Minibinder trials against a Hafnia glycosyltransferase

Target, a glycosyltransferase from Hafnia (possibly a single domain): MKIIIINVRDIREENMEKHHSHLTITAAVIVKNEERCIARCIDSLSPVFDEIIVIDTGSQDATLAILGEPQYCQAVTLFQMTWDDDFSKPRNLAIDKAQGHYIFFIDAESIYQ

Starting binder: DEEKEKFENVLSKYFKSDVTIELREFIDEADGREYDAYRITVTYIDPNDKENGEPRTAEFPMIRKDINQ

Structure prediction before any mutation:
Amino acid sequence: MKIIIINVRDIREENMEKHHSHLTITAAVIVKNEERCIARCIDSLSPVFDEIIVIDTGSQDATLAILGEPQYCQAVTLFQMTWDDDFSKPRNLAIDKAQGHYIFFIDAESIYQ
Amino acid sequence: DEEKEKFENVLSKYFKSDVTIELREFIDEADGREYDAYRITVTYIDPNDKENGEPRTAEFPMIRKDINQ
């Protein structure tokens, strides 16, 4: 006869398995007037990162229009705010909204191939 | 340790090469909030210069989300 004793800690680990518990990583991109590179940036991120967050800080070029195209609006979560010379504010917004365990801050102008 | 392996997997796909990473931890403070922060230095090989290429480096700021899963 076998008696199995399950404590609270075992139940907690089982619940994490139900959530497919593996580390997830958010790519966060803070942009203003990046119409020349934002599409390539998202294209490089979407097959690799678990979540993409874009914080627009007041674009006046085609950046927002590009992000609104069907392929991009489905791939990213977009937030908008006004730039006030404090990089910590858009960074903190990305941190608050990101659902990943870790947040990588990606520069939209950087292109790696 | 498992975290480093995950980062290597993600970044190797992003750079399209094998990578070596170095993590430096900080306490990042902005706007009165403190975060566990990292500077990830990634060493990768330019795929267009495999025979004679020197390793290249990239650096990313990263924040650990303060969420108990």
């Amino acid at each position: 006869m076998k008696i199995i004793i399950i404590n609270v800690r075992d139940i907690r680990e089982e619940n994490m398995e139900k959530h497919h518990s593996h580390l997830t990583i958010t790519a966060a991109v803070i942009v203003k007037n990046e119409e020349r590179c934002i599409a390539r940036c998202i294209d490089s991120l979407s097959p690799v990162f678990d979540e993409i967050i874009v914080i627009d800080t007041g674009s006046q070029d085609a950046t927002l229009a590009i992000l609104g195209e069907p392929q991009y609006c489905q791939a990213v979560t977009l937030f908008q705010m006004t730039w006030d010379d404090d990089f910590s504010k858009p960074r903190n917004l990305a941190i608050d909204k990101a659902q990943g365990h870790y947040i990588f801050f990606i520069d939209a102008e950087s292109i790696y191939q | 340790d498992e975290e480093k392996e995950k980062f290597e997997n993600v970044l190797s796909k992003y750079f399209k090469s094998d990578v070596t990473i170095e993590l430096r931890e900080f306490i990042d403070e902005a706007d009165g909030r403190e975060y566990d922060a990292y500077r990830i230095t990634v060493t990768y090989i330019d795929p267009n210069d495999k025979e004679n290429g020197e390793p290249r480096t990239a650096e990313f700021p990263m924040i650990r989300k303060d969420i108990n899963q």

All structures and binding effects here were computed, and none was measured.

Trial 1. The D28A and A30K swaps together seemed to do nothing for predicted binding. Binder position 28, on the first strand, lost its salt bridge to target R91, while K30 kept alanine's contact with target S88 and also reached N92. Either these effects cancelled or neither mattered much, and the starting design remained the current lead.

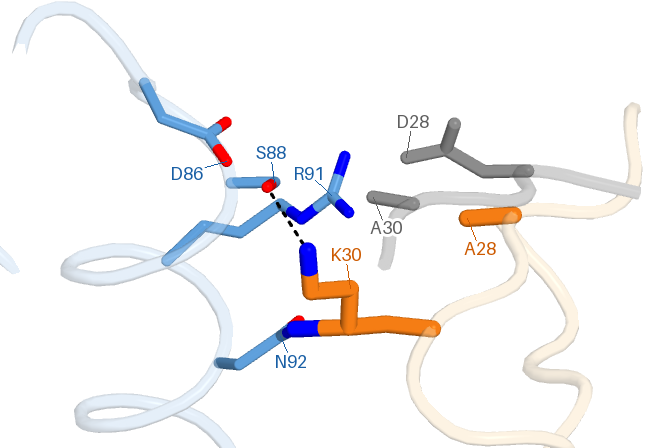
D28A and A30K near target S88, R91 and N92, with old side chains in gray, new ones in orange and target residues in blue. Here and below, any dashes link polar atoms that lie close in one sampled model; a bond that most other predictions lack is treated as absent in the text.

Trial 2. The P61L variant was predicted to bind the target more avidly than the current lead, and replaced it. Both residues, on the binder's third strand, packed against target F105 and formed a backbone hydrogen bond with it. Binder I67 also gained contact with target H101. The contacts left the improvement largely unexplained, but leucine suits a strand better than proline and may have covered the aromatic ring more fully.

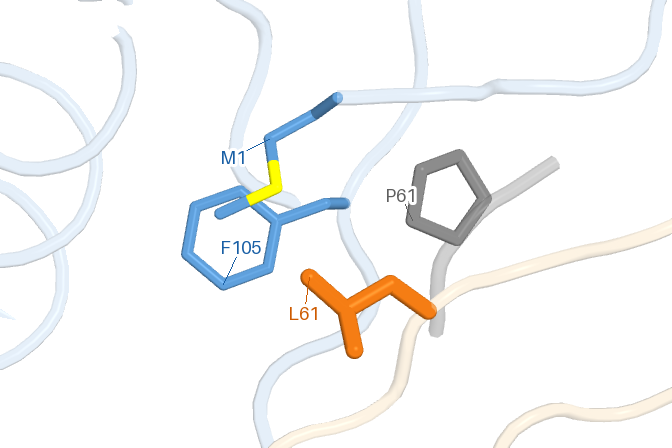
P61L beside target M1 and F105.

Trial 3. V10I versus the current lead was computed to be equivalent, and was not kept. In the binder's first helix, valine had touched target I25, V48 and F49. Isoleucine retained I25 and F49 in a shifted pose, so the extra carbon brought no evident benefit on this hydrophobic patch.

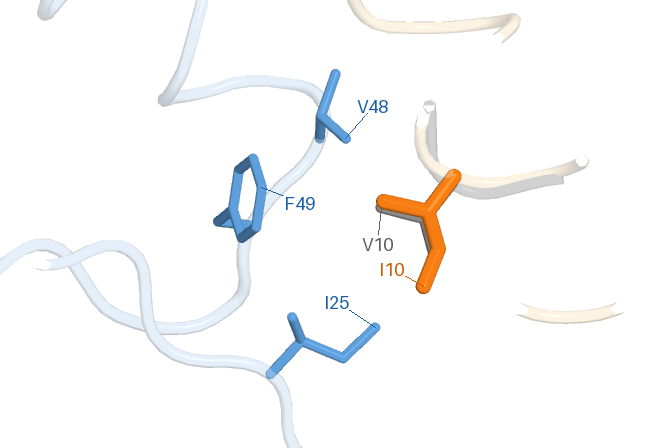
V10I near target I25, V48 and F49, with the old binder laid onto the new pose.

Trial 4. The A30L and M62V variant, set against the current lead, was a stronger predicted binder, and both swaps were carried forward. Alanine had touched only target S88, whereas L30 also packed on R91 and made a backbone hydrogen bond to N92. V62 kept methionine's contacts with target Y102 and F104. Binder Y35 gained a hydrogen bond to target N92, although binder D28 lost its salt bridge and D31 sat near the like-charged target D86. Fuller packing at position 30 or valine's preference for strands could have helped, but neither swap was tested alone.

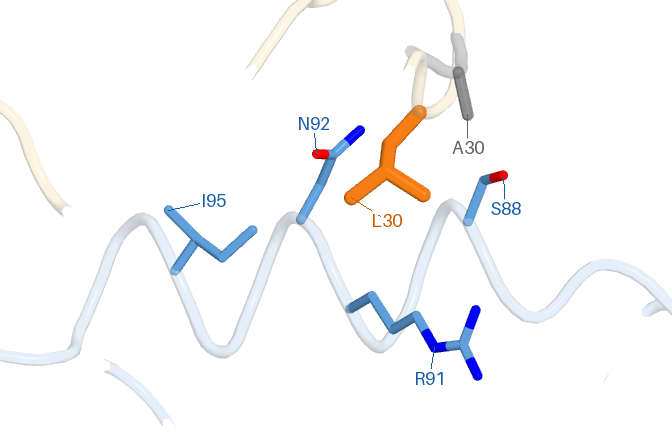
A30L among target S88, R91, N92 and I95.

Trial 5. In comparison to the current lead, the binder carrying Y14Q and I67L showed a predicted loss of affinity, and was set aside. The binder's Y14 ring had rested on target S44, L45 and V48, and glutamine replaced that packing with hydrogen bonds to S44. L67 touched target H101 just as isoleucine had. The lost ring therefore seemed the likelier cause, with polar bonds a poor substitute for hydrophobic cover.

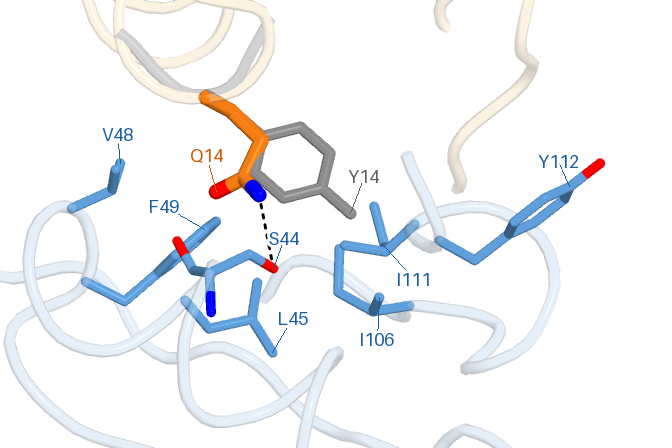
Y14Q near target S44, L45, V48 and Y112.

Trial 6. The F15G, Y44N and F60E swaps seemed to hurt predicted binding badly, and were discarded. Binder F15 and Y44 had packed on target Y112, and binder F60 on target F104 and I106. The variant could not be placed reliably on the target, so its contacts were unknown. Removing three rings, with a charge replacing one, may have disrupted the interface, the binder's fold or both.

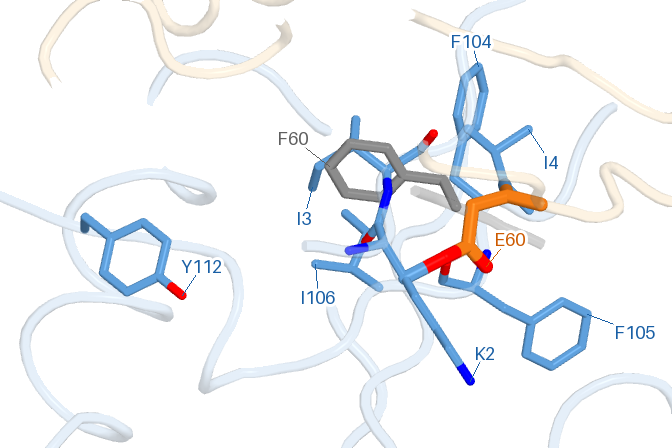
F60E with target F104, F105, I106 and Y112.

Trial 7. The V10T variant was expected to bind about as well as the current lead, which stayed in place. Valine in this design touched only target F49, while threonine touched I25 as well. Together with V10I, this suggested that binder position 10 accepted any of these beta-branched side chains, even one with a hydroxyl.

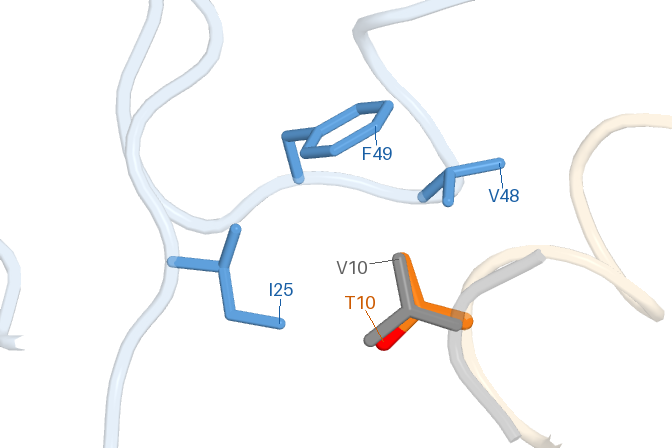
V10T near target I25, V48 and F49.

Trial 8. D28E, D31N and N48K together versus the current lead came out stronger in the prediction, and this variant became the current lead. The longer E28 restored the salt bridge to target R91. N31 only grazed target S88, K89 and N92, but removed a negative charge from beside target D86. Binder position 48 had no lasting target contact before or after. Better charge matching was a plausible explanation, though the credit could not be divided.

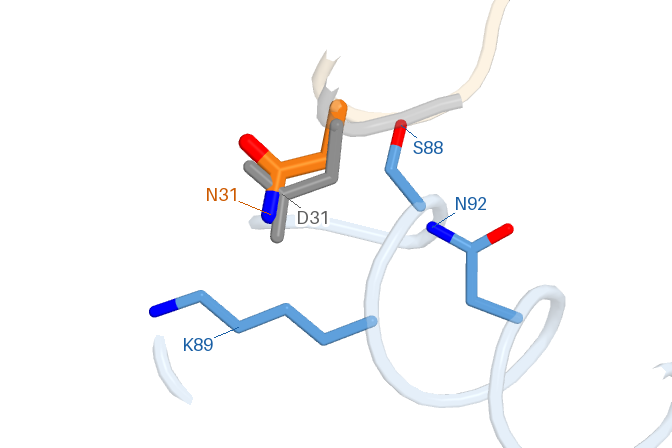
D31N near target S88, K89 and N92.

Trial 9. The Y14R variant, set against the current lead, was a far weaker predicted binder, and was dropped. Tyrosine had packed on target S44, L45, V48 and Y112. Arginine merely brushed that region, the pose moved, and binder K6 lost its hydrogen bond to the backbone of target L23. This single swap supported the inference from Y14Q that the patch favored a broad ring over a flexible polar chain.

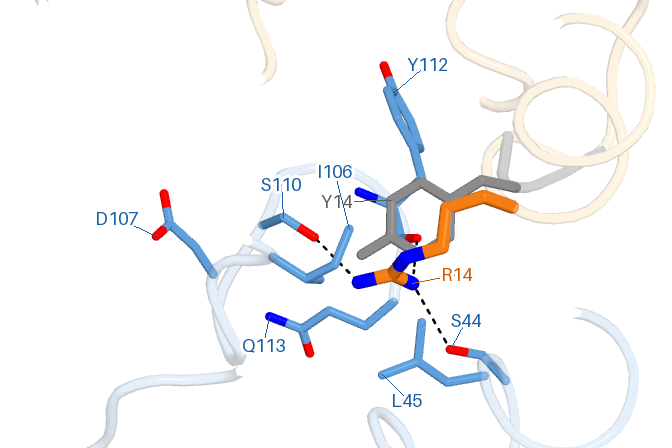
Y14R near target S44, L45, I106, S110 and Y112.

Trial 10. In comparison to the current lead, the binder carrying D1Q and D66R showed no real change in predicted affinity, and was not adopted. Neither binder position held a steady contact with the target, before or after. The salt bridge from binder E28 to target R91 disappeared without evident cost, suggesting that it was dispensable.

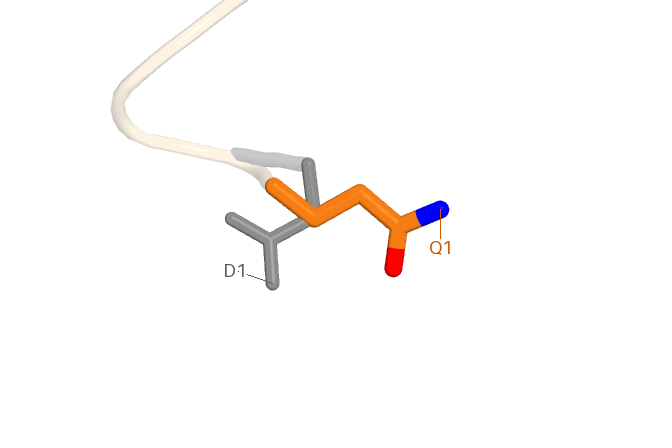
D1Q, with no target residue close enough to be drawn.

Trial 11. The K13R, R24K and R33K swaps seemed to hurt predicted binding, and were not kept. R13 preserved lysine's packing on target V48 and added hydrogen bonds to the backbone of P47 and V48. Binder position 24 stayed out of contact. K33 lost arginine's salt bridge to target D96, and the hydrogen bonds from binder L30 and Y35 to target N92 also vanished. Lysine's shorter reach may have loosened this polar cluster, though R13 could also have contributed.

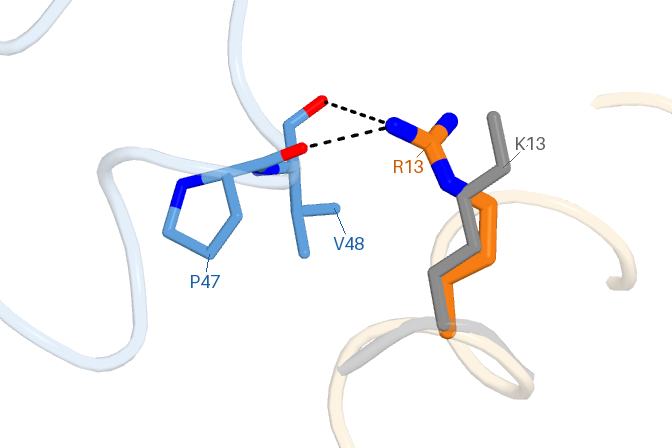
K13R beside target P47 and V48.

Trial 12. The E3L and K13R variant was predicted to bind less avidly than the current lead, and was set aside. L3 still packed on target Y102 but could not form glutamate's hydrogen bond to it. R13 again touched target V48 and bonded to the backbone of P47. The missing bond to Y102 was a possible cause, but arginine at 13 had now appeared in two variants with lower predicted affinity and could not be cleared.

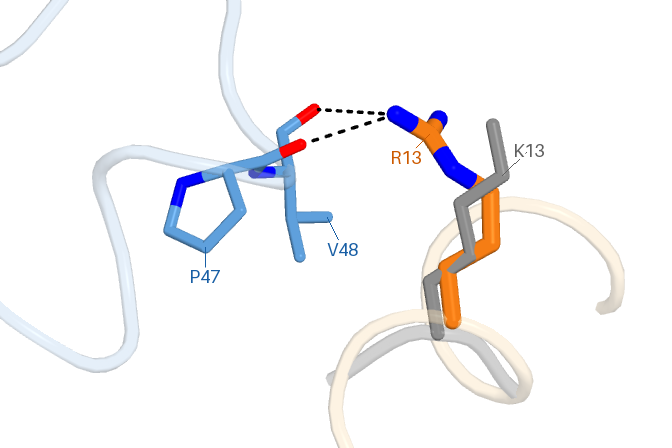
K13R near target P47 and V48.

Trial 13. D66R versus the current lead was equivalent in the prediction, so the lead was unchanged. Neither side chain in this binder loop engaged the target steadily, which probably explained why reversing the charge mattered so little.

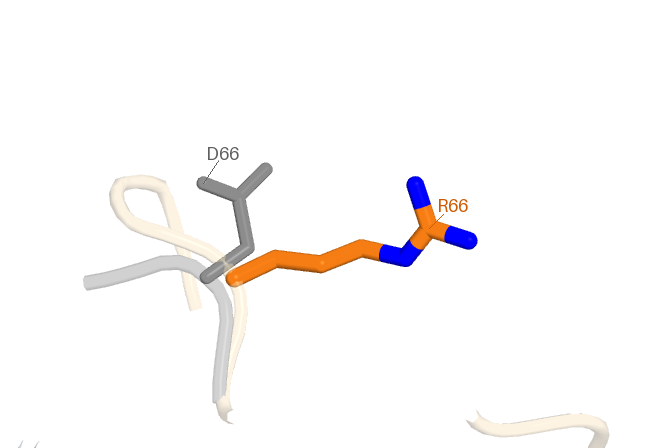
D66R, with no target residue near enough to be shown.

Trial 14. The K6E, V10T and D66R variant, set against the current lead, was a much weaker predicted binder, and was discarded. E6 touched target L23 but lost lysine's hydrogen bond to its backbone, and T10 kept target I25 but not F49. The pose shifted, taking binder E3 off target Y102 and binder K13 off target V48. V10T and D66R had each been neutral alone, which pointed to K6E or to the combination. Glutamate cannot replace lysine as a hydrogen bond donor.

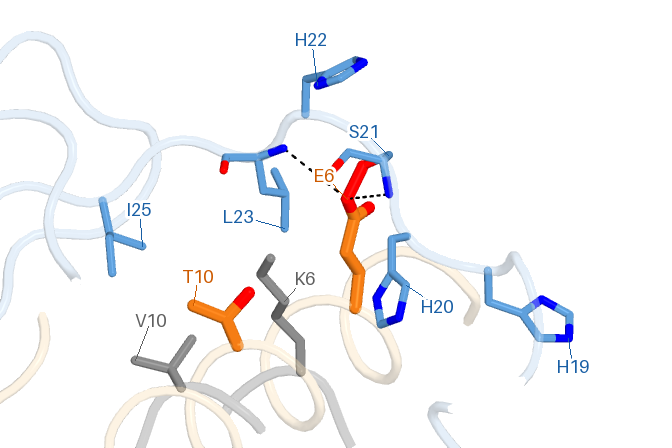
K6E and V10T near target H20, L23 and I25, with the old binder laid onto the new pose.

Trial 15. In comparison to the current lead, the binder carrying K13Y, R33N and L61K showed a large predicted loss of affinity, and was dropped. Y13 packed on target P47 as well as V48, while N33 gave up the salt bridge to target D96. K61 kept the backbone bond to target F105, but lost leucine's packing and placed a positive charge near target R91. Binder L30 also came off target S88 and R91. Repulsion, poorer packing and the broken salt bridge could all have contributed.

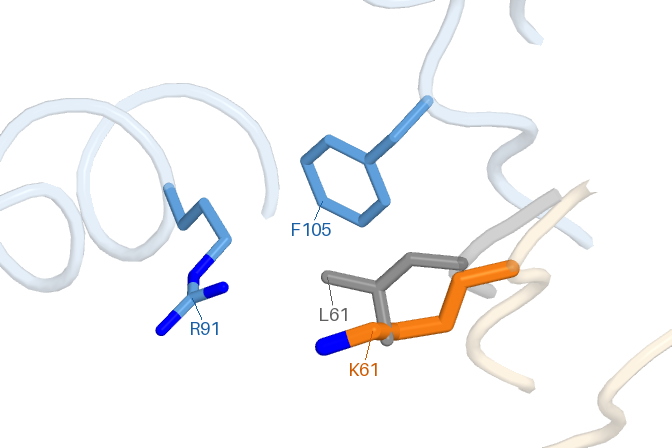
L61K between target R91 and F105.

Trial 16. The E2M, K6R and F7V swaps seemed to hurt predicted binding severely, and were not kept. Binder E2 had only skimmed target H20, whereas M2 packed on Y102. R6 lost the bond to target L23, and V7 reached neither target Y102 nor F104, both previously covered by phenylalanine. Binder E3 and L11 lost their contacts with those rings too. Valine was probably too small to seat the helix, although its effect was not isolated.

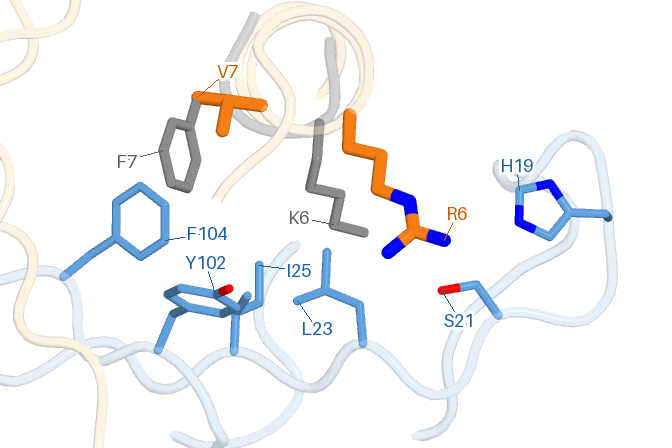
K6R and F7V near target L23, I25, Y102 and F104.

Trial 17. The E3L and K6E variant was predicted to bind less avidly than the current lead, and did not replace it. The new side chains still touched target Y102 and L23, respectively, but both hydrogen bonds were gone. In the shifted pose, binder V10 left target F49 and binder L11 left target F104. Those bonds may have helped position the helix for its hydrophobic contacts.

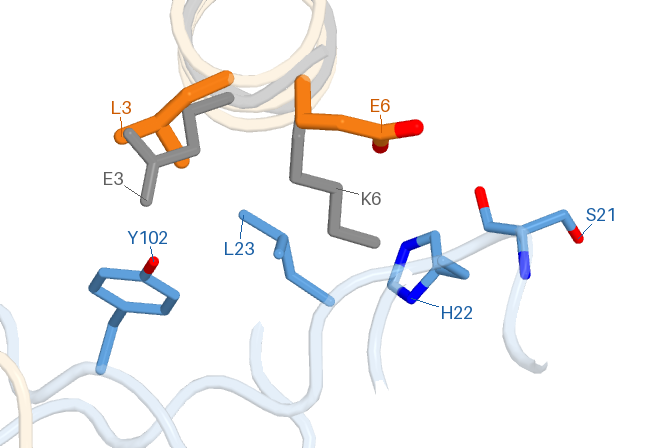
E3L and K6E near target L23 and Y102, with the old binder laid onto the new pose.

The best design overall came from trial 8 and carried D28E, A30L, D31N, N48K, P61L and M62V. It was predicted to bind far better than the starting design, with a confidently modelled interface.

Final binder: DEEKEKFENVLSKYFKSDVTIELREFIEELNGREYDAYRITVTYIDPKDKENGEPRTAEFLVIRKDINQ

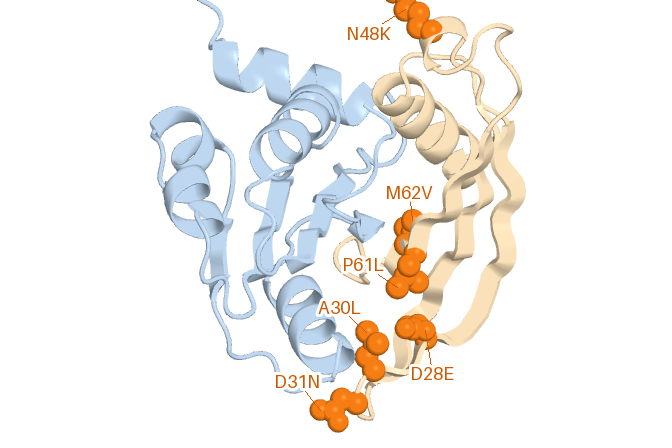
The whole final complex, with the target in pale blue, the binder in pale orange and the side chains that differ from the start as orange spheres.

The predictions favored a binder strand paired with the backbone of target H101, I103 and F105 through binder K65, I63 and L61, with leucine preferred to proline at 61. Around it they favored hydrophobic cover, most clearly the ring of binder Y14 on target S44, L45, V48 and Y112. Evidence from combined swaps also supported rings at binder 7, 15 and 60, against target Y102 and F104, Y112, and I106, respectively. Binder position 10 accepted valine, isoleucine or threonine, and position 66 either charge.

At the edges, again from combined swaps, the predictions favored binder L30 against target S88 and R91, an uncharged residue at 31 near target D86, and binder R33 paired with target D96. They also favored keeping binder E3 and K6 bonded to target Y102 and L23. They disfavored flexible polar chains at binder position 14, and variants that shrank the interface rings, replaced K6 or K13, or put a positive charge at 61 beside target R91.